# Mutations in a nanobody designed against a DUF4440 protein

The target is a DUF4440 domain-containing protein from Desulfovibrionaceae.

Target sequence: MIDQDNAGKELRDKIEMYRESIIHADKPELAEQVWDTAPETSFIHPRGHERGWEAIRDNFYTKTMANTFSRRELRLTGEPIIHLYGDAAVAEFDWEFTATRRADNGERHTSGRESQIYVRRPGRGWRLVHVHYSGPAATA

Starting nanobody, numbered sequentially along the chain: QVQLQESGGGLVQPGGSLRLSCAASGDVDSILIMGWYRQSPGKQRELVATINSYGYPSHVYSVKGRFTISRENAKNAWYLQMNSLKPEDTGVYYCHALTRSFESSWGQGTQVTVSS

Computed backbone of the complex, before any changes:
């Protein structure tokens, strides 16, 4: 039987580690502990659709985050909403991202909204299997 | 500060097994993620496996099914069981700890050589 308090605590810890994995994109062990490192894992973002863990690692963490920016900050704006569905969970939150570009040392500031899907894996705990994020809601 | 000490490396034939051990001392309560890296000659150090404070492991694809990271619950120690070793597994293996402040601590490294 899944303990609801333990699942909620573990999922909040995973969201925090997800945040840190982006801030510290050069620390691969953070992302490896957050994501399900499987070919079915996927990530939809404004610049592409990464299919499988290796694409997420290479195209998002390495290319888009670590190689593009010398400094990254990611802040959640408000408490994440987490809903449990047995061995699956959905997390929803808004965020702000601030970074320094390597190419010109300029500042980048963006914001957006995100949904995440976690699955509980036997012997491995909760793992992130899908992320979809976009910019802020359109105004017209 | 966290101090790490590895043991268990050596020379082994292809298909053989080795078990690496890492013992941690010092500020062990600060450890967030325990792990193993390896470095082949002329290559960058690469992550092999991790285990978190809940005891949940992760392994990179190239060693999945052959290597198993584990920890002893009451000890500040973790292990890498390496089975079905291949020549491409040859390298220096480092135990690693990532602290809650996101600082790395490294062991000195132990040589693993897989050859006929």
């Amino acid at each position: 039987m899944i303990d609801q308090d333990n699942a909620g605590k573990e999922l909040r810890d995973k969201i925090e580690m997800y945040r840190e994995s982006i801030i510290h994109a050069d620390k691969p062990e953070l992302a490896e502990q957050v994501w399900d490192t499987a070919p079915e894992t996927s990530f939809i973002h404004p610049r592409g659709h990464e299919r499988g863990w290796e694409a997420i690692r290479d195209n998002f963490y390495t290319k888009t985050m670590a190689n593009t920016f010398s400094r990254r900050e990611l802040r959640l704006t408000g408490e994440p909403i987490i809903h449990l569905y047995g061995d699956a969970a959905v997390a929803e939150f808004d965020w702000e991202f601030t970074a320094t570009r390597r190419a010109d040392n300029g500042e980048r500031h963006t914001s957006g909204r995100e949904s995440q899907i976690y699955v509980r894996r036997p012997g491995r705990g909760w793992r992130l299997v899908h992320v979809h994020y976009s910019g802020p809601a359109a105004t017209a | 500060q966290v101090q790490l000490q590895e043991s268990g490396g050596g020379l082994v034939q292809p298909g053989g097994s080795l078990r690496l051990s890492c013992a941690a001392s010092g500020d062990v309560d600060s450890i967030l993620i325990m792990g193993w890296y390896r470095q082949s000659p002329g290559k960058q150090r690469e992550l092999v496996a991790t285990i978190n404070s809940y005891g949940y492991p992760s392994h990179v694809y190239s060693v999945k099914g052959r290597f198993t990271i584990s920890r002893e619950n009451a000890k500040n120690a973790w292990y890498l069981q390496m089975n079905s070793l291949k020549p491409e597994d040859t390298g220096v293996y480092y135990c690693h700890a990532l602290t809650r402040s996101f600082e790395s601590s490294w062991g000195q490294g132990t040589q693993v050589t897989v050859s006929s």

All structures, and all effects of mutations on binding, are computed rather than measured.

## 1. N52T

With N52T in CDR2, the nanobody is predicted to bind far more weakly. N52 hydrogen-bonds to target Q33 and rests against it, whereas the mutant cannot be placed reliably on the target. Threonine's shorter, branched shape may fit this site poorly. The starting design is retained.

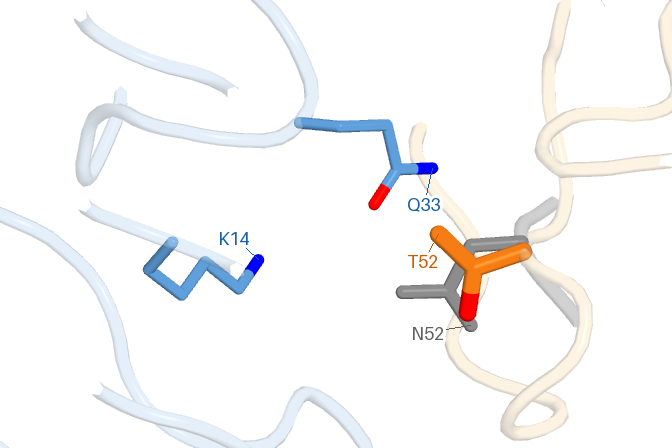
Binder mutation N52T near target K14 and Q33, with the old side chain in gray, the new one in orange and target residues in blue. Throughout, dashed lines are the polar contacts of just the one model drawn; only those that persist from model to model count as bonds in the text.

## 2. N52D

N52D, at the same position, is computed to be favorable. Aspartate keeps asparagine's shape and still lies against target Q33, though without the hydrogen bond. Nearby, binder S58 gains a hydrogen bond to target E32, and binder T50 loses its packing against Q33. Shape may therefore matter more here than the original hydrogen bond. This candidate becomes the best design so far.

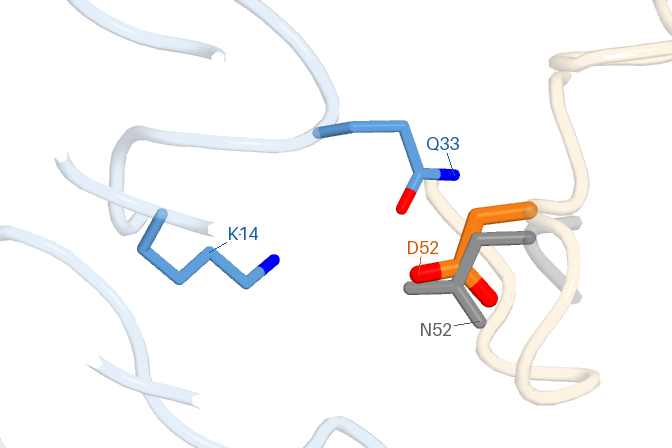
Binder mutation N52D beside target K14 and Q33.

## 3. Y54E and S104D

Together, Y54E in CDR2 and S104D in CDR3 are predicted to boost binding. Y54 only grazes target D13, and E54 makes no lasting contact. D104 turns serine's marginal contact with target K27 into a salt bridge, although it also sits near the like charge of target E29. The salt bridge is a plausible source of the gain, but neither mutation is tested alone. Both are carried forward.

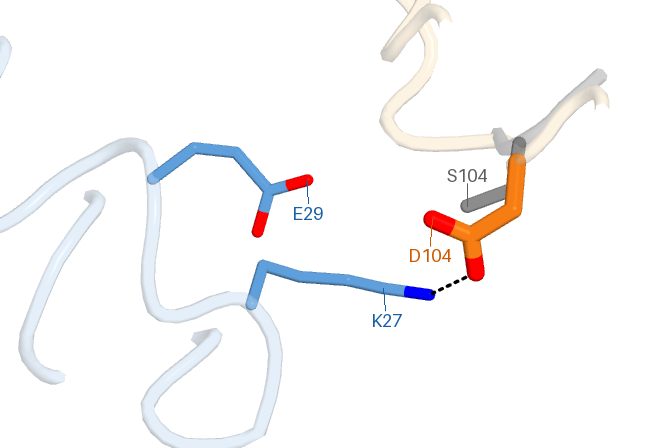
Binder mutation S104D with target K27 and E29.

## 4. D52S and F102Y

Combining D52S with F102Y in CDR3 makes predicted binding much weaker. The smaller serine scarcely reaches target Q33, while Y102 meets target E20, H24 and L30 just as phenylalanine does. Looser packing at position 52 or a poorly accommodated tyrosine hydroxyl could be responsible. Neither mutation is kept.

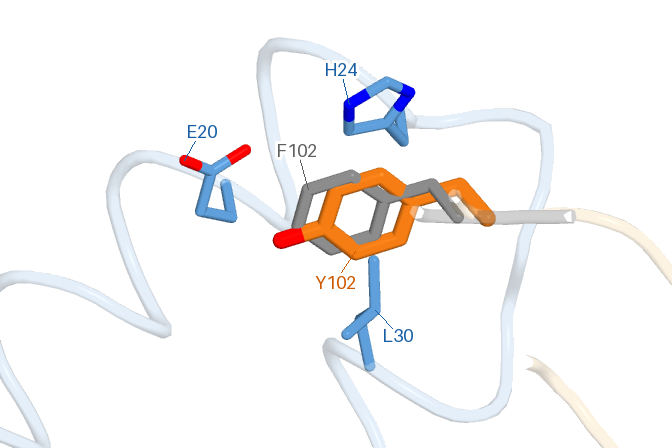
Binder mutation F102Y among target E20, H24 and L30.

## 5. S58A

The CDR2 mutation S58A is expected to hurt binding. S58 hydrogen-bonds to both the backbone and the side chain of target E32. Alanine has no hydroxyl and only brushes target E32, Q33 and R127. Packing against target E29 also shifts from binder L98 to binder Y37. The lost hydrogen bonds probably account for the decline, and serine stays.

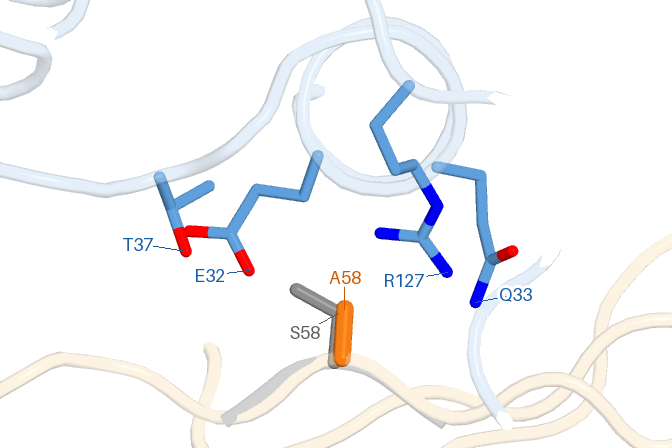
Binder mutation S58A with target E32, Q33, T37 and R127.

## 6. D52F

D52F is predicted to diminish binding sharply. Aspartate sits against target Q33, but the phenylalanine variant yields no dependable model of the complex. A bulky ring is probably too large for a site that accommodates aspartate and asparagine. D52 is retained.

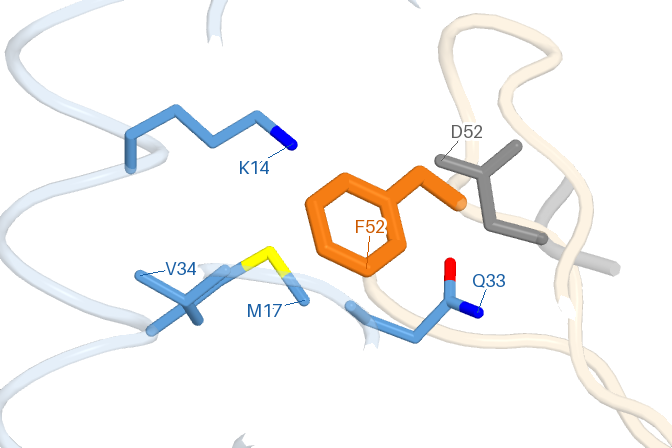
Binder mutation D52F near target K14, M17, Q33 and V34.

## 7. P57Q and L98E

P57Q in CDR2 with L98E in CDR3 is computed to be strongly unfavorable. In the best design so far, P57 makes a backbone hydrogen bond with target R127, and L98 lies against target K27, E29 and L30. The candidate's binding position is uncertain. Losing proline may loosen CDR2, and glutamate would replace nonpolar packing with a negative charge beside E29. Both mutations are dropped.

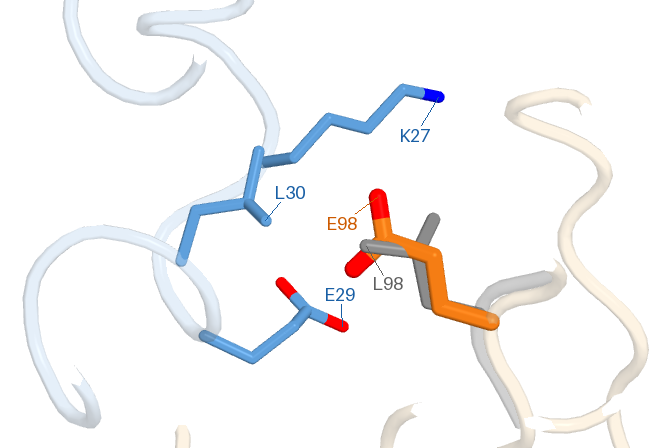
Binder mutation L98E, overlaid on the earlier design's pose, with target K27, E29 and L30.

## 8. S58D and D104Y

The candidate carrying S58D and D104Y is predicted to bind much more weakly. No reliable arrangement emerges, so only the old contacts offer clues. D58 would put a carboxylate where serine hydrogen-bonds to the acidic target E32, and Y104 cannot preserve the salt bridge to target K27. Either could be costly, and the pair is discarded.

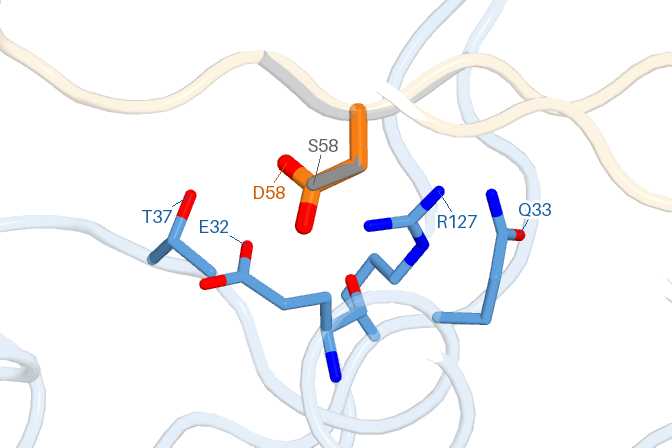
Binder mutation S58D, superimposed on the earlier design's pose, with target E32, Q33, T37 and R127.

## 9. L98H

L98H alone is expected to hurt binding severely. Leucine nestles against target K27, E29 and L30, whereas the histidine variant has no well-defined placement. A rigid, polar ring is probably a poor substitute for an aliphatic side chain next to L30. Leucine remains.

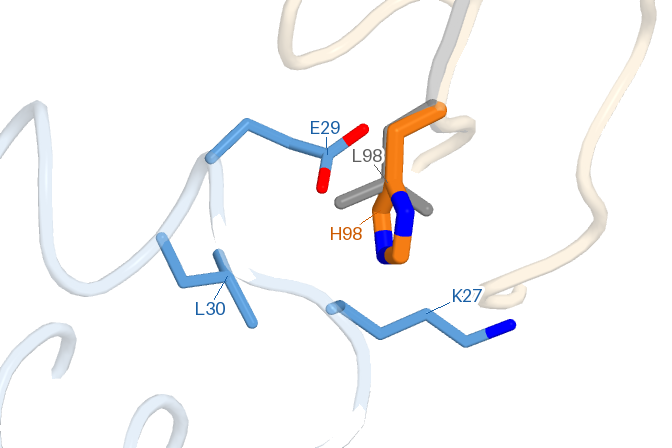
Binder mutation L98H, laid over the earlier design's pose, with target K27, E29 and L30.

## 10. I33M

Predicted binding is far weaker with I33M in CDR1. Methionine keeps isoleucine's contacts with target E29, L30 and Q33 and also reaches target M17, while binder T50 gains a backbone hydrogen bond to Q33. These contacts do not explain the loss, although immobilizing a longer, more flexible side chain may carry a cost. The mutation is not adopted.

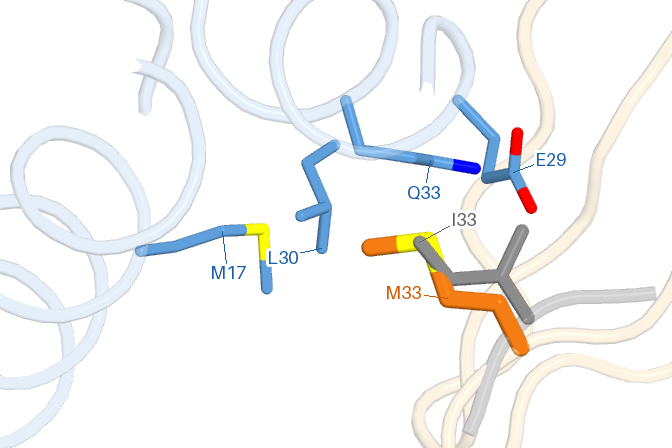
Binder mutation I33M among target M17, E29, L30 and Q33.

## 11. V28I and H96K

With V28I in CDR1 and H96K in CDR3, the nanobody is predicted to bind more tightly. Binder position 28 has no persistent target contact before or after. K96 replaces histidine's hydrogen bond to target E29 with a salt bridge and preserves the packing there. Elsewhere, binder Y61 gains contact with target P39, and binder S58 loses its bond to the side chain of target E32.

Pairing a positive charge with E29 is the likeliest explanation, especially with the negative binder D104 close by, but a contribution from V28I cannot be excluded. Both mutations enter the best design so far.

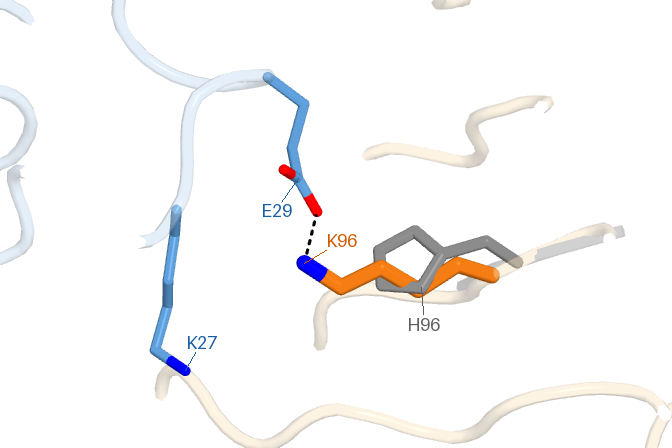
Binder mutation H96K beside target K27 and E29.

## 12. D52N and K96H

The reversions D52N and K96H are together computed to be highly unfavorable. N52 recovers its hydrogen bond to target Q33, as does binder S58 to the side chain of target E32, while the salt bridge to target E29 reverts to a hydrogen bond. The restored bonds apparently do not compensate for losing the charged pair, consistent with candidates 2 and 11. D52 and K96 stay.

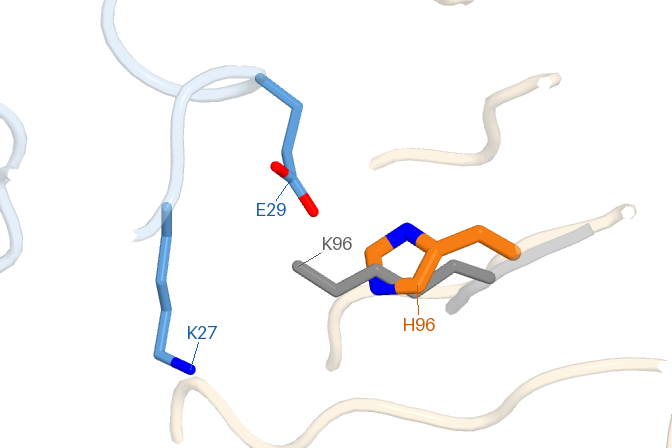
Binder mutation K96H beside target K27 and E29.

## 13. Y56H and P57K

Y56H and P57K, neighbors in CDR2, are predicted to diminish binding greatly. Y56 lies along target G123, R124 and G125, and backbone hydrogen bonds link Y56 to target Q33 and P57 to target R127. The variant cannot be positioned with confidence. Histidine may cover this surface less well, and lysine would remove proline's rigidity while adding positive charge near the target arginines. Neither is carried forward.

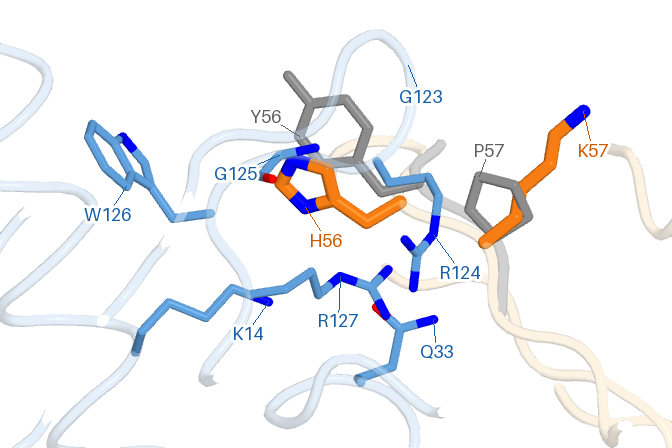
Binder mutations Y56H and P57K, overlaid on the earlier design's pose, with target K14, Q33 and G123 through R127.

## 14. F102K and D104Y

For F102K with D104Y, predicted binding is much weaker. K102 forms a salt bridge to target E20 and touches target H24, K27 and L30. Y104 gives up the salt bridge to K27, instead packing there and hydrogen-bonding to target E29. Meanwhile, binder L47 and K96 lose packing against E29, and binder L98 against K27. The new polar contacts seem unable to offset the loss of the phenyl ring, the D104 charge and the surrounding fit. The candidate is set aside.

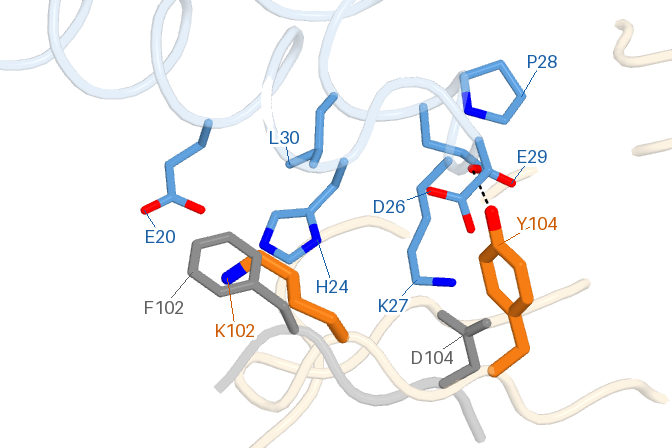
Binder mutations F102K and D104Y with target E20, H24 and D26 through L30.

## 15. L32I and I33P

The CDR1 pair L32I and I33P is expected to hurt binding greatly. L32 only skims target L30, but I33 fits against target E29, L30 and Q33. No trustworthy complex is obtained for the variant. Proline may distort the backbone and disrupt that fit, though its effect is not separated from that of L32I. Both original residues remain.

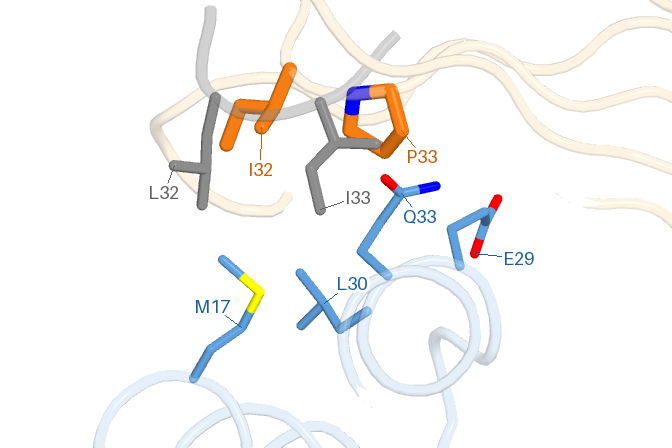
Binder mutations I33P and L32I near target M17, E29, L30 and Q33.

## 16. L32V and F102Y

A candidate with L32V and F102Y is predicted to bind more weakly. V32 loses the faint contact with target L30, while Y102 keeps phenylalanine's partners and adds target K27. Binder K64 also comes near the like charge of target R124. The decline is smaller than in candidate 4, which shares F102Y, suggesting that D52S contributes there, although the backgrounds differ and F102Y is never isolated. Neither mutation is kept.

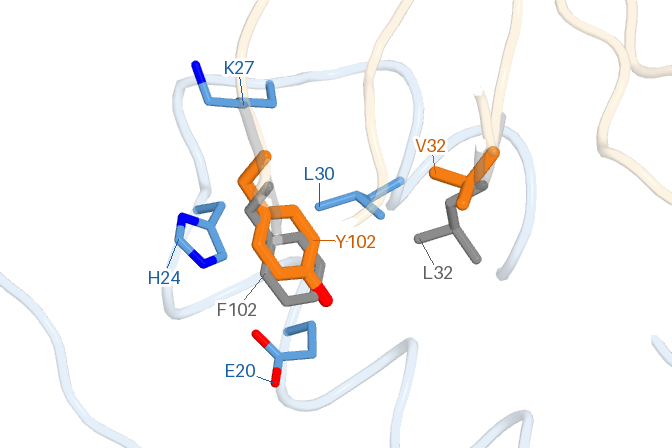
Binder mutations F102Y and L32V with target E20, H24, K27 and L30.

## Final design and target preferences

Candidate 11 is the best design overall. It carries V28I, N52D, Y54E, H96K and S104D, has a confidently modelled interface and is predicted to bind far more tightly than the starting nanobody.

Final sequence: QVQLQESGGGLVQPGGSLRLSCAASGDIDSILIMGWYRQSPGKQRELVATIDSEGYPSHVYSVKGRFTISRENAKNAWYLQMNSLKPEDTGVYYCKALTRSFEDSWGQGTQVTVSS

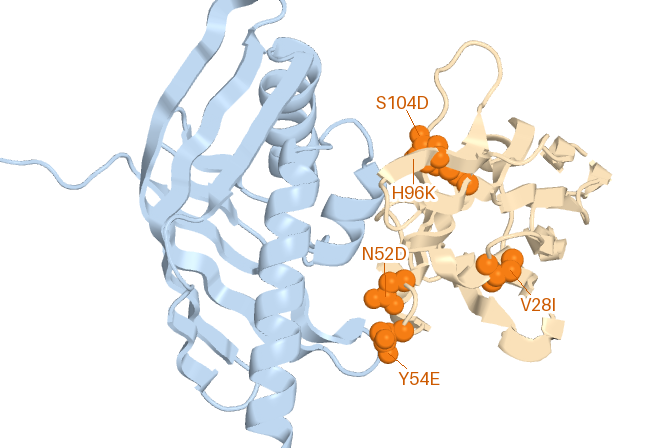
The final complex, with the target in pale blue, the binder in pale orange and side chains that differ from the start as orange spheres.

The predictions favor a binder that matches the charges along target K27 to Q33 while preserving close packing. The preferred combination has lysine at binder position 96 facing target E29, and aspartate at 104 facing target K27. Around target L30, it uses nonpolar side chains: isoleucine at 33, leucine at 98 and phenylalanine at 102.

In CDR2, the predictions favor a compact aspartate at 52 against target Q33 and a serine hydroxyl at 58 for the backbone of target E32. Aromatic Y56 and rigid P57 engage target G123 to R127. Binder Y37, L47, T50 and Y61 complete the interface, but alternatives there are untested.

The models disfavor threonine or a bulky ring at 52, alanine at 58, methionine at 33 and histidine at 98. Combinations that replace binder P57, F102 or D104, or put acidic residues at 58 or 98, also fare poorly, though individual effects remain unresolved. Extra contacts alone do not ensure stronger predicted binding.